# Antibody Fv substitutions on a helical face of Cmr5

A tryptophan, the only one in the target sequence, marks the helical surface where this antibody Fv is modelled. The target is Cmr5, a CRISPR type III-B/RAMP module-associated protein from Euryarchaeota. Every structure and outcome here is computed, and none comes from a binding measurement.

Target: MDKKGAVSAYQYGERAKSELIIASQLITVLSGLKDAERTGGRKIVLQCLESVRIELQFALRATNNSEFQKSIDNLNHAISLVESSDFDQSVKSIGSAITHATTVAMLAWQELEKHEFV

Starting Fv: VH: EVTLKESGPALVKPTQTLTLTCTFSGFSLSSNFEAVGWIRQPPGKALEWLANIWSYDFKVYNPSLKNRLTISKDTSKNQVVLTMTNMDPVDTATYYCARLRLTDDRVWGQGTMVTVSS VL: DIQMTQSPSSLSASVGDRVTITCLASEDISNYLAWYQQKPGKAPKLLIYAASKLASGVPSRFSGSGSGTDYTLTISSLQPEDFATYYCQQTLVLSYTFGGGTKVEIK

Here is the predicted structure of the unmutated complex.
């Protein structure tokens, strides 16, 4: 991985990780809501998840790193689970998406660190 | 120079709780993407991953053992602690701690032998 | 968690032989794979990281190859110091699981 590729992978991996962690926290909040509050909360959470998916698609295009496609696949599964109110499994699927993004950022950071760029 | 050293009891009775400490130098768990993991190896048997902890306090446990394991860190002392409850003779093994990297700058401790017997 | 299946579990070889060890992952691990050598009474030593990258100080007779779920460690000409146990490890999923090991014995 060259220096520019490592910087790009780190940037997109960290951004994806942060966005997915926020999404996971929102799904957890949604799972504790009831009735009208749940109905409204689901709409907001789904909009957030759609926005995160768009950002992951940019990351995939910019890096050409298949790990971001794996993050997208897990996010798509999590969206479907939010729609069906299976919030426990949705959080698990988001956890998998986070793992793929984190590993990209971690390798990129460690390559930059090893060469004393950071 | 990165070094890690495991410390704890050499002999534990069945049902007791094992506490192992990994003391390291040459890196800090306050630094980005640094992590320490625990691995064990029963005599003559394969390596078995136990638990990992990252600088941002994210923790992952081997699912077959997760009810028995707790990992924690003291960043100011450069220490990671593993606790394993309800020890059994089958848990007799050499226990290693290691700096977790995705690059070639990984480092393992020398290991500490823990025997579980009456 | 990702299961790592390593084969063979043991093999016998002579000095100078070409030795091949394989590792199968239960799902695509995108070259996040390491190979270790372990001698009795010692901690494992890293040989290969990122599936094919030679670790610092490791002789060039060691090489790693593969992609997706299928990975291979090759020793092109076995030396007396290469009789050891070899492990693969996935480092994609944060649980970092190991293969069952391959013992390489002199014959």

Binder residues are marked VH or VL, and unmarked residues belong to Cmr5. Numbering is sequential along each chain.

## 1. VH F33R and VL L92H

VH Phe33 starts against Tyr10, Glu14, Ala105, Met106 and Trp109, while VL Leu92 touches Thr103 and bonds to it through the backbone. The design ranks worse than the start and is dropped. It cannot be placed reliably, possibly because arginine suits the largely nonpolar patch poorly.

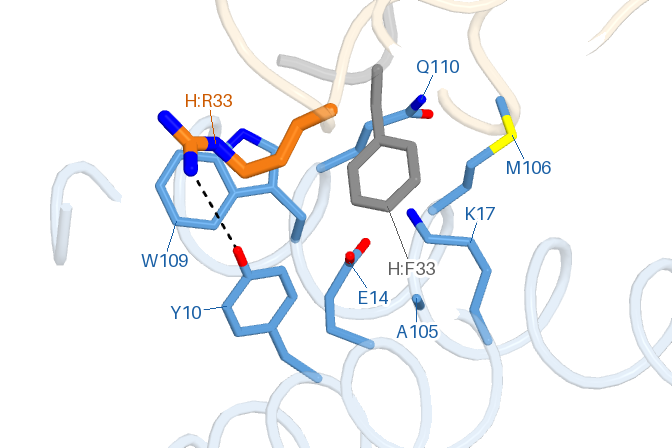
VH F33R, with the old side chain gray and the new one orange, near target Tyr10, Met106 and Trp109 in blue. Here and below, any dashes link polar atoms that lie close in one sampled model; the text goes by what most predictions agree on, which may be fewer bonds.

## 2. VH L102F, VL D28I and VL K53T

VH Leu102 contacts Met106, Leu107 and Gln110, VL Asp28 forms a salt bridge with Lys70, and VL Lys53 grazes Met1 and Glu111. The modelled interface improves greatly, making this the best design so far.

The Fv shifts, and VH Phe102 rests on Thr99, Thr102, Thr103 and Met106, while neither new VL residue keeps a steady contact. VH Asn32 leaves Trp109 to hydrogen-bond with Glu14, VH Tyr56 reaches Lys17, and VH Glu34 escapes the like charge of Glu113. The gain may come from this placement as a whole.

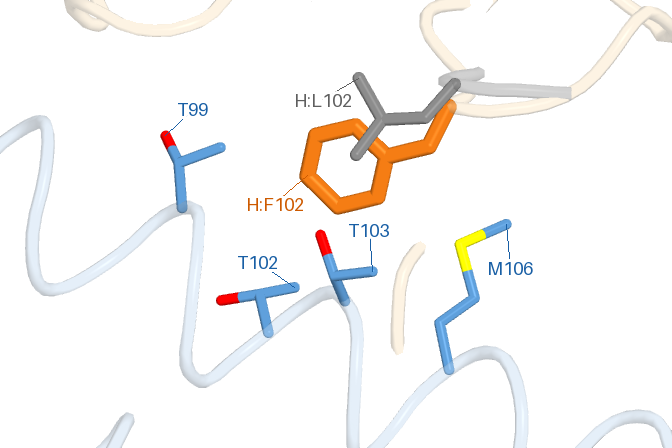
VH L102F beside Thr99, Thr102, Thr103 and Met106, with the old binder laid onto the new pose.

## 3. VH R101Y, VH F102W and VL Y32M

VH Arg101 brushes Gln110, and VH Phe102 covers the threonines beside Met106. VL Tyr32 hydrogen-bonds to Glu67, His100 and Thr103. Replacing all three is predicted to weaken binding greatly. No dependable pose emerges; methionine cannot reproduce the tyrosine's bonds, and tryptophan may be too bulky.

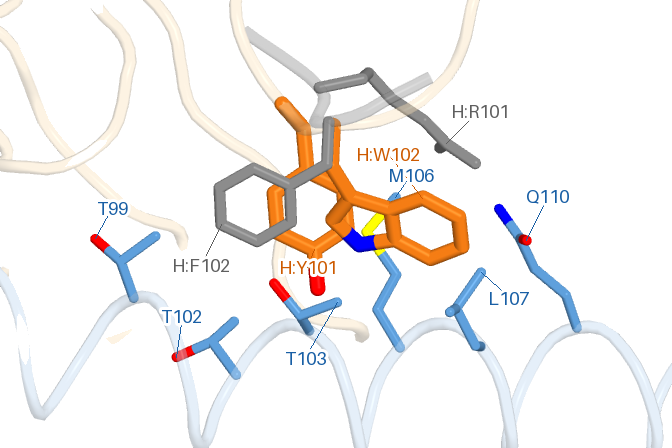
VH F102W and R101Y, overlaid on the earlier pose, near Thr99, Met106 and Gln110.

## 4. VH F102L, VL E27W and VL V93R

VH Phe102 sits on the threonine cluster, while VL Glu27 pairs with Lys92 and VL Val93 leans on it. This design ranks far worse. Its placement is uncertain, but removing an acid and adding a positive charge beside Lys92 is a plausible cause.

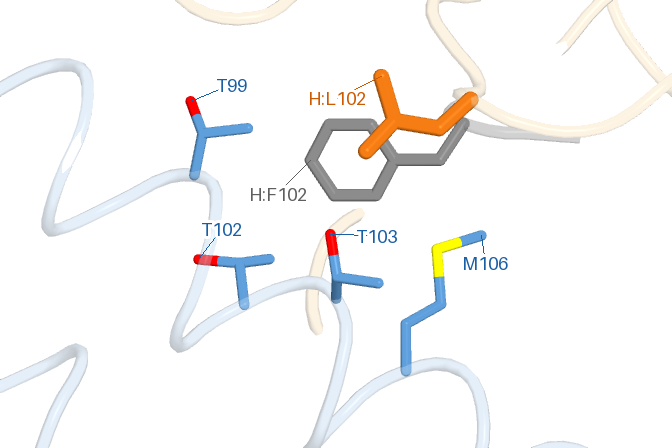
VH F102L, overlaid on the earlier pose, with Thr99, Thr102, Thr103 and Met106.

## 5. VH F102L and VL L92D

The same VH substitution now accompanies a change at VL Leu92, which lies against Ser96, Thr99 and His100. The pair is computed to be favorable and is carried forward. VH Leu102 still reaches Thr99, Thr102 and Met106. VL Asp92 keeps the backbone bond to Thr99 and adds a hydrogen bond to Ser96, suggesting that aspartate suits this polar patch.

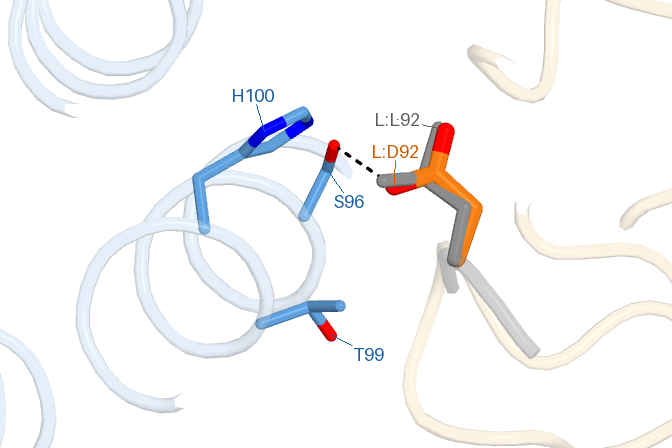
VL L92D with Ser96, Thr99 and H­is100.

## 6. VH F33S and VL S95P

VH Phe33 nestles among Tyr10, Thr102, Ala105, Met106 and Trp109, whereas VL Ser95 has no lasting contact. The modelled interaction gets much weaker, leaving no trustworthy pose. Serine probably leaves the nonpolar patch uncovered, and proline may distort CDR-L3.

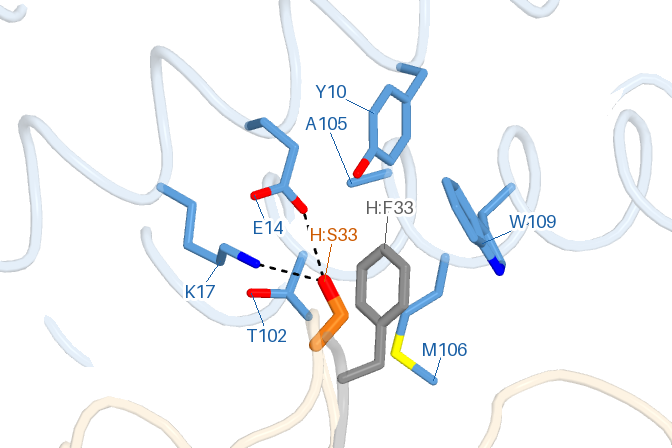
VH F33S among Tyr10, Ala105, Met106 and Trp109.

## 7. VH N32D and VH Y56W

VH Asn32 hydrogen-bonds to Tyr10, Glu14 and Lys17, and VH Tyr56 lies along Lys17 and Ile21. With both replaced, the modelled interface deteriorates. VH Asp32 only grazes Trp109, VH Trp56 meets Thr102, and VH Phe58 loses Ile21. Aspartate lacks the amide's hydrogen-bond donor and may be repelled by Glu14.

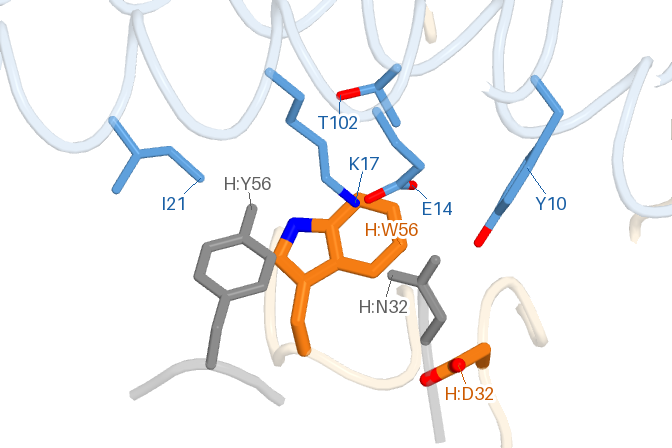
VH N32D and Y56W near Glu14, Lys17, Ile21 and Thr102.

## 8. VH F33Y, VH F58R and VL S30N

VH Phe33 occupies the Trp109 patch, VH Phe58 touches Ile21, Ser24 and Gln25, and VL Ser30 skims His100. The design ranks about level with the best design so far and is not kept.

In a shifted pose, VH Tyr33 stays on the patch and bonds to Glu14 and Lys17, VL Asn30 bonds to Glu67 and the Ser66 backbone, and VH Arg58 scarcely reaches Thr99. The gains may be offset as VH Asn32 loses Glu14 and Lys17, and VH Glu34 nears Glu113 again.

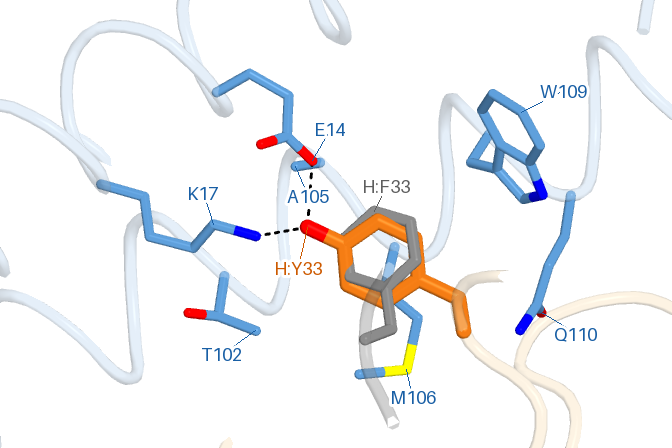
VH F33Y with Glu14, Lys17, Met106 and Trp109.

## 9. VH L102S, VH T103W and VL Y32N

VH Leu102 and VH Thr103 both touch Met106. VL Tyr32 rests on Thr99 and His100 and bonds to Glu67 and Thr103. The combination is computed to be strongly unfavorable. Without a reliable pose, one can only infer that serine and asparagine cover too little surface or that tryptophan crowds it.

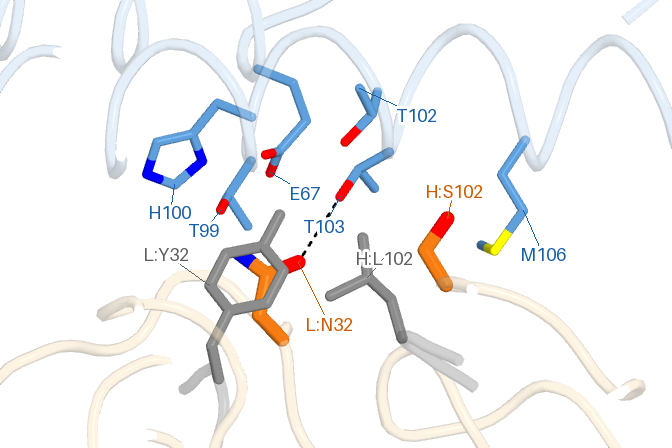
VL Y32N and VH L102S near Glu67, Thr99, His100 and Met106.

## 10. VL E27M and VL L94S

VL Glu27 supplies the salt bridge to Lys92, and VL Leu94 covers Gly95. These substitutions are predicted to weaken binding sharply. VL Met27 finds no steady partner, VL Ser94 just brushes Thr99, and the Fv shifts, costing VH Asn32 its bonds to Glu14 and Lys17. One or both original residues probably help hold the orientation.

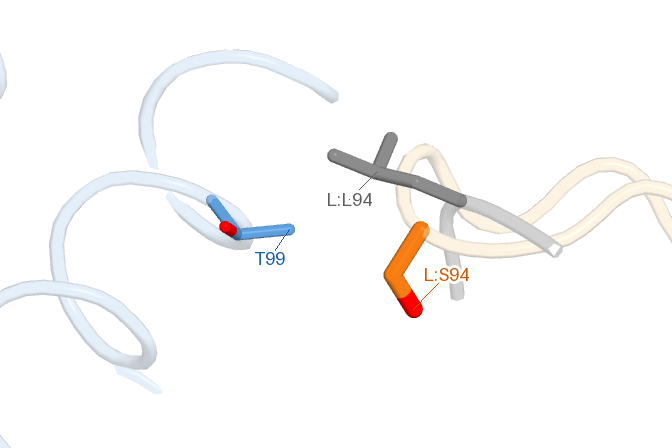
VL L94S beside Thr99, with the old binder laid onto the new pose.

## 11. VH V60F and VL Y32F

VH Val60 makes no consistent contact, while VL Tyr32 bonds to Glu67 and Thr103. The result ranks far worse and has no clear placement. Loss of the tyrosine hydroxyl is the simplest explanation, although added bulk in CDR-H2 could contribute.

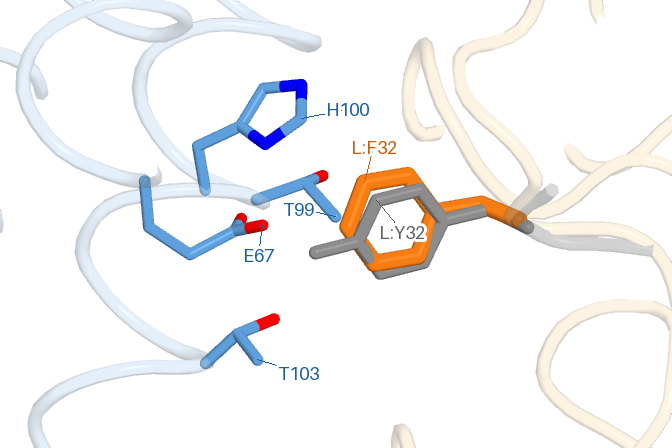
VL Y32F with Glu67, Thr99, His100 and Thr103.

## 12. VH Y56F and VL S30G

VH Tyr56 contacts Lys17 and Ile21, and VL Ser30 lightly touches His100. Here the modelled interaction gets weaker. VH Phe56 retains both contacts and VL Gly30 has no steady one, so the local changes explain little. The cost may lie at VH Asn32, which trades its Glu14 and Lys17 bonds for contact with Trp109.

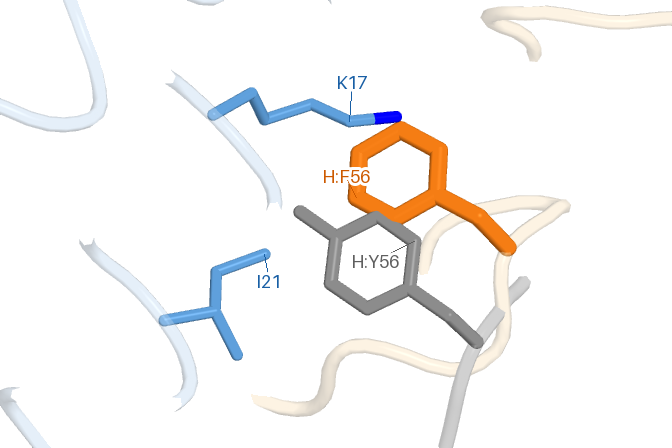
VH Y56F beside Lys17 and Ile21.

## 13. VH N32R, VL E27N and VL L94T

VH Asn32 bonds to Tyr10, Glu14 and Lys17, VL Glu27 pairs with Lys92, and VL Leu94 sits over Gly95. The modelled interface deteriorates severely, and the pose is unresolved. Arginine may be repelled by Lys17, and asparagine cannot form the salt bridge, but the effects cannot be separated.

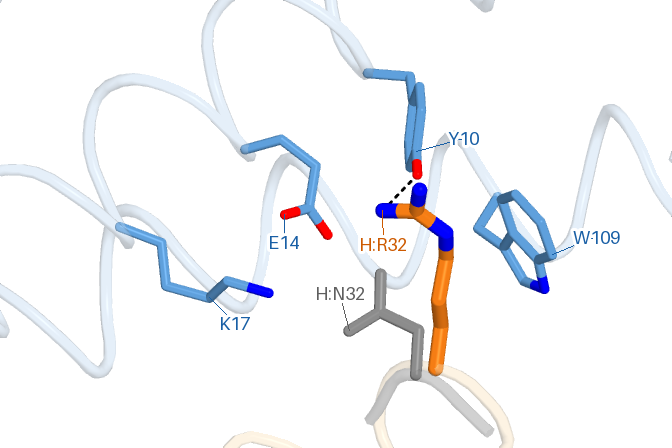
VH N32R near Tyr10, Glu14, Lys17 and Trp109.

## 14. VH F58L and VL I28D

VH Phe58 lies against Ile21, Ser24 and Gln25, while VL Ile28 lacks a stable partner. The pair is predicted to strengthen binding and is kept. VH Leu58 only grazes Ile98, as does the restored VL Asp28 with Lys70. A new bond from VL Asp92 to His100, or attraction to Lys70, may explain the gain.

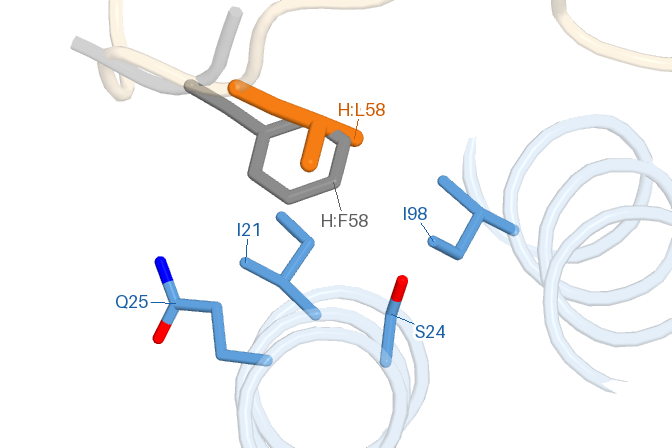
VH F58L with Ile21, Ser24, Gln25 and Ile98.

## 15. VL E27Y and VL V93W

VL Glu27 and VL Val93 both engage Lys92, by charge and by packing respectively. Their replacement is computed to be highly unfavorable. VL Trp93 still touches Lys92 and adds Ser96, but VL Tyr27 merely skims Gln89, which points to the lost salt bridge as a likely cause.

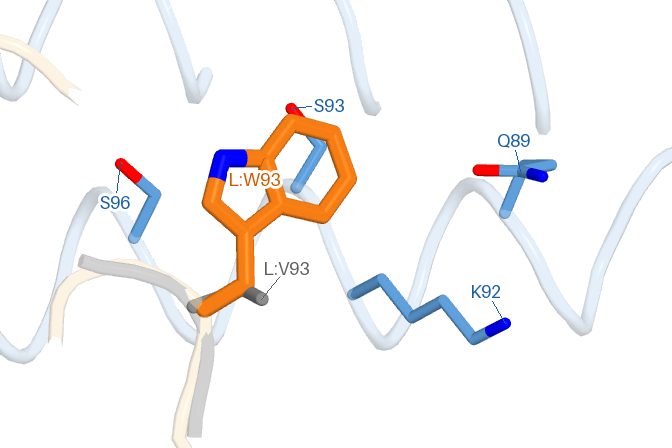
VL V93W near Gln89, Lys92 and Ser96.

## 16. VH F33G and VL V93K

VH Phe33 covers Thr102, Ala105, Met106 and Trp109, and VL Val93 adjoins Lys92. The design ranks far worse, with no credible pose. Glycine removes the ring and lysine brings a like charge near Lys92, so either could be responsible.

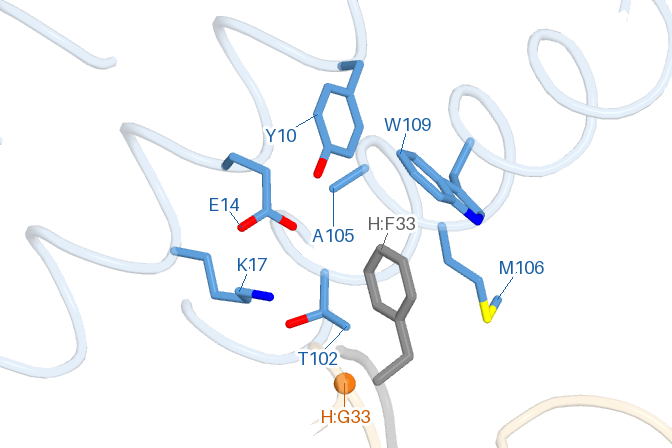
VH F33G, overlaid on the earlier pose, near Ala105, Met106 and Trp109.

## What the predictions favor

Design 14 is the overall best and ranks far better than the start. Its net substitutions are VH F58L, VL K53T and VL L92D.

Final Fv: VH: EVTLKESGPALVKPTQTLTLTCTFSGFSLSSNFEAVGWIRQPPGKALEWLANIWSYDLKVYNPSLKNRLTISKDTSKNQVVLTMTNMDPVDTATYYCARLRLTDDRVWGQGTMVTVSS VL: DIQMTQSPSSLSASVGDRVTITCLASEDISNYLAWYQQKPGKAPKLLIYAASTLASGVPSRFSGSGSGTDYTLTISSLQPEDFATYYCQQTDVLSYTFGGGTKVEIK

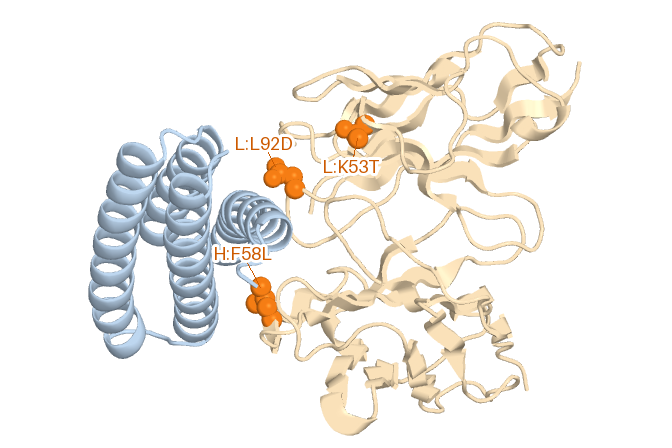
The final complex, with Cmr5 pale blue, the Fv pale orange and side chains that differ from the start as orange spheres.

Because every design combines substitutions, preferences at single positions are inferences. In VH, the predictions favor an aromatic ring at 33 against Met106 and Trp109, a neutral amide at 32 for Glu14 and Lys17, and tyrosine at 56 along Lys17 and Ile21. Leucine or phenylalanine suits VH 102, over Thr99 and Thr102.

In VL, they favor an acid at 27 for Lys92, tyrosine at 32 for Glu67 and Thr103, and aspartate at 92 for Ser96 and His100. Aliphatic side chains suit VL 93 and 94, against Lys92 and Gly95.

Designs fare worse in the predictions when they remove the VH 33 ring, the VL 32 hydroxyl or the VL 27 charge, or when they place a positive side chain beside Lys92.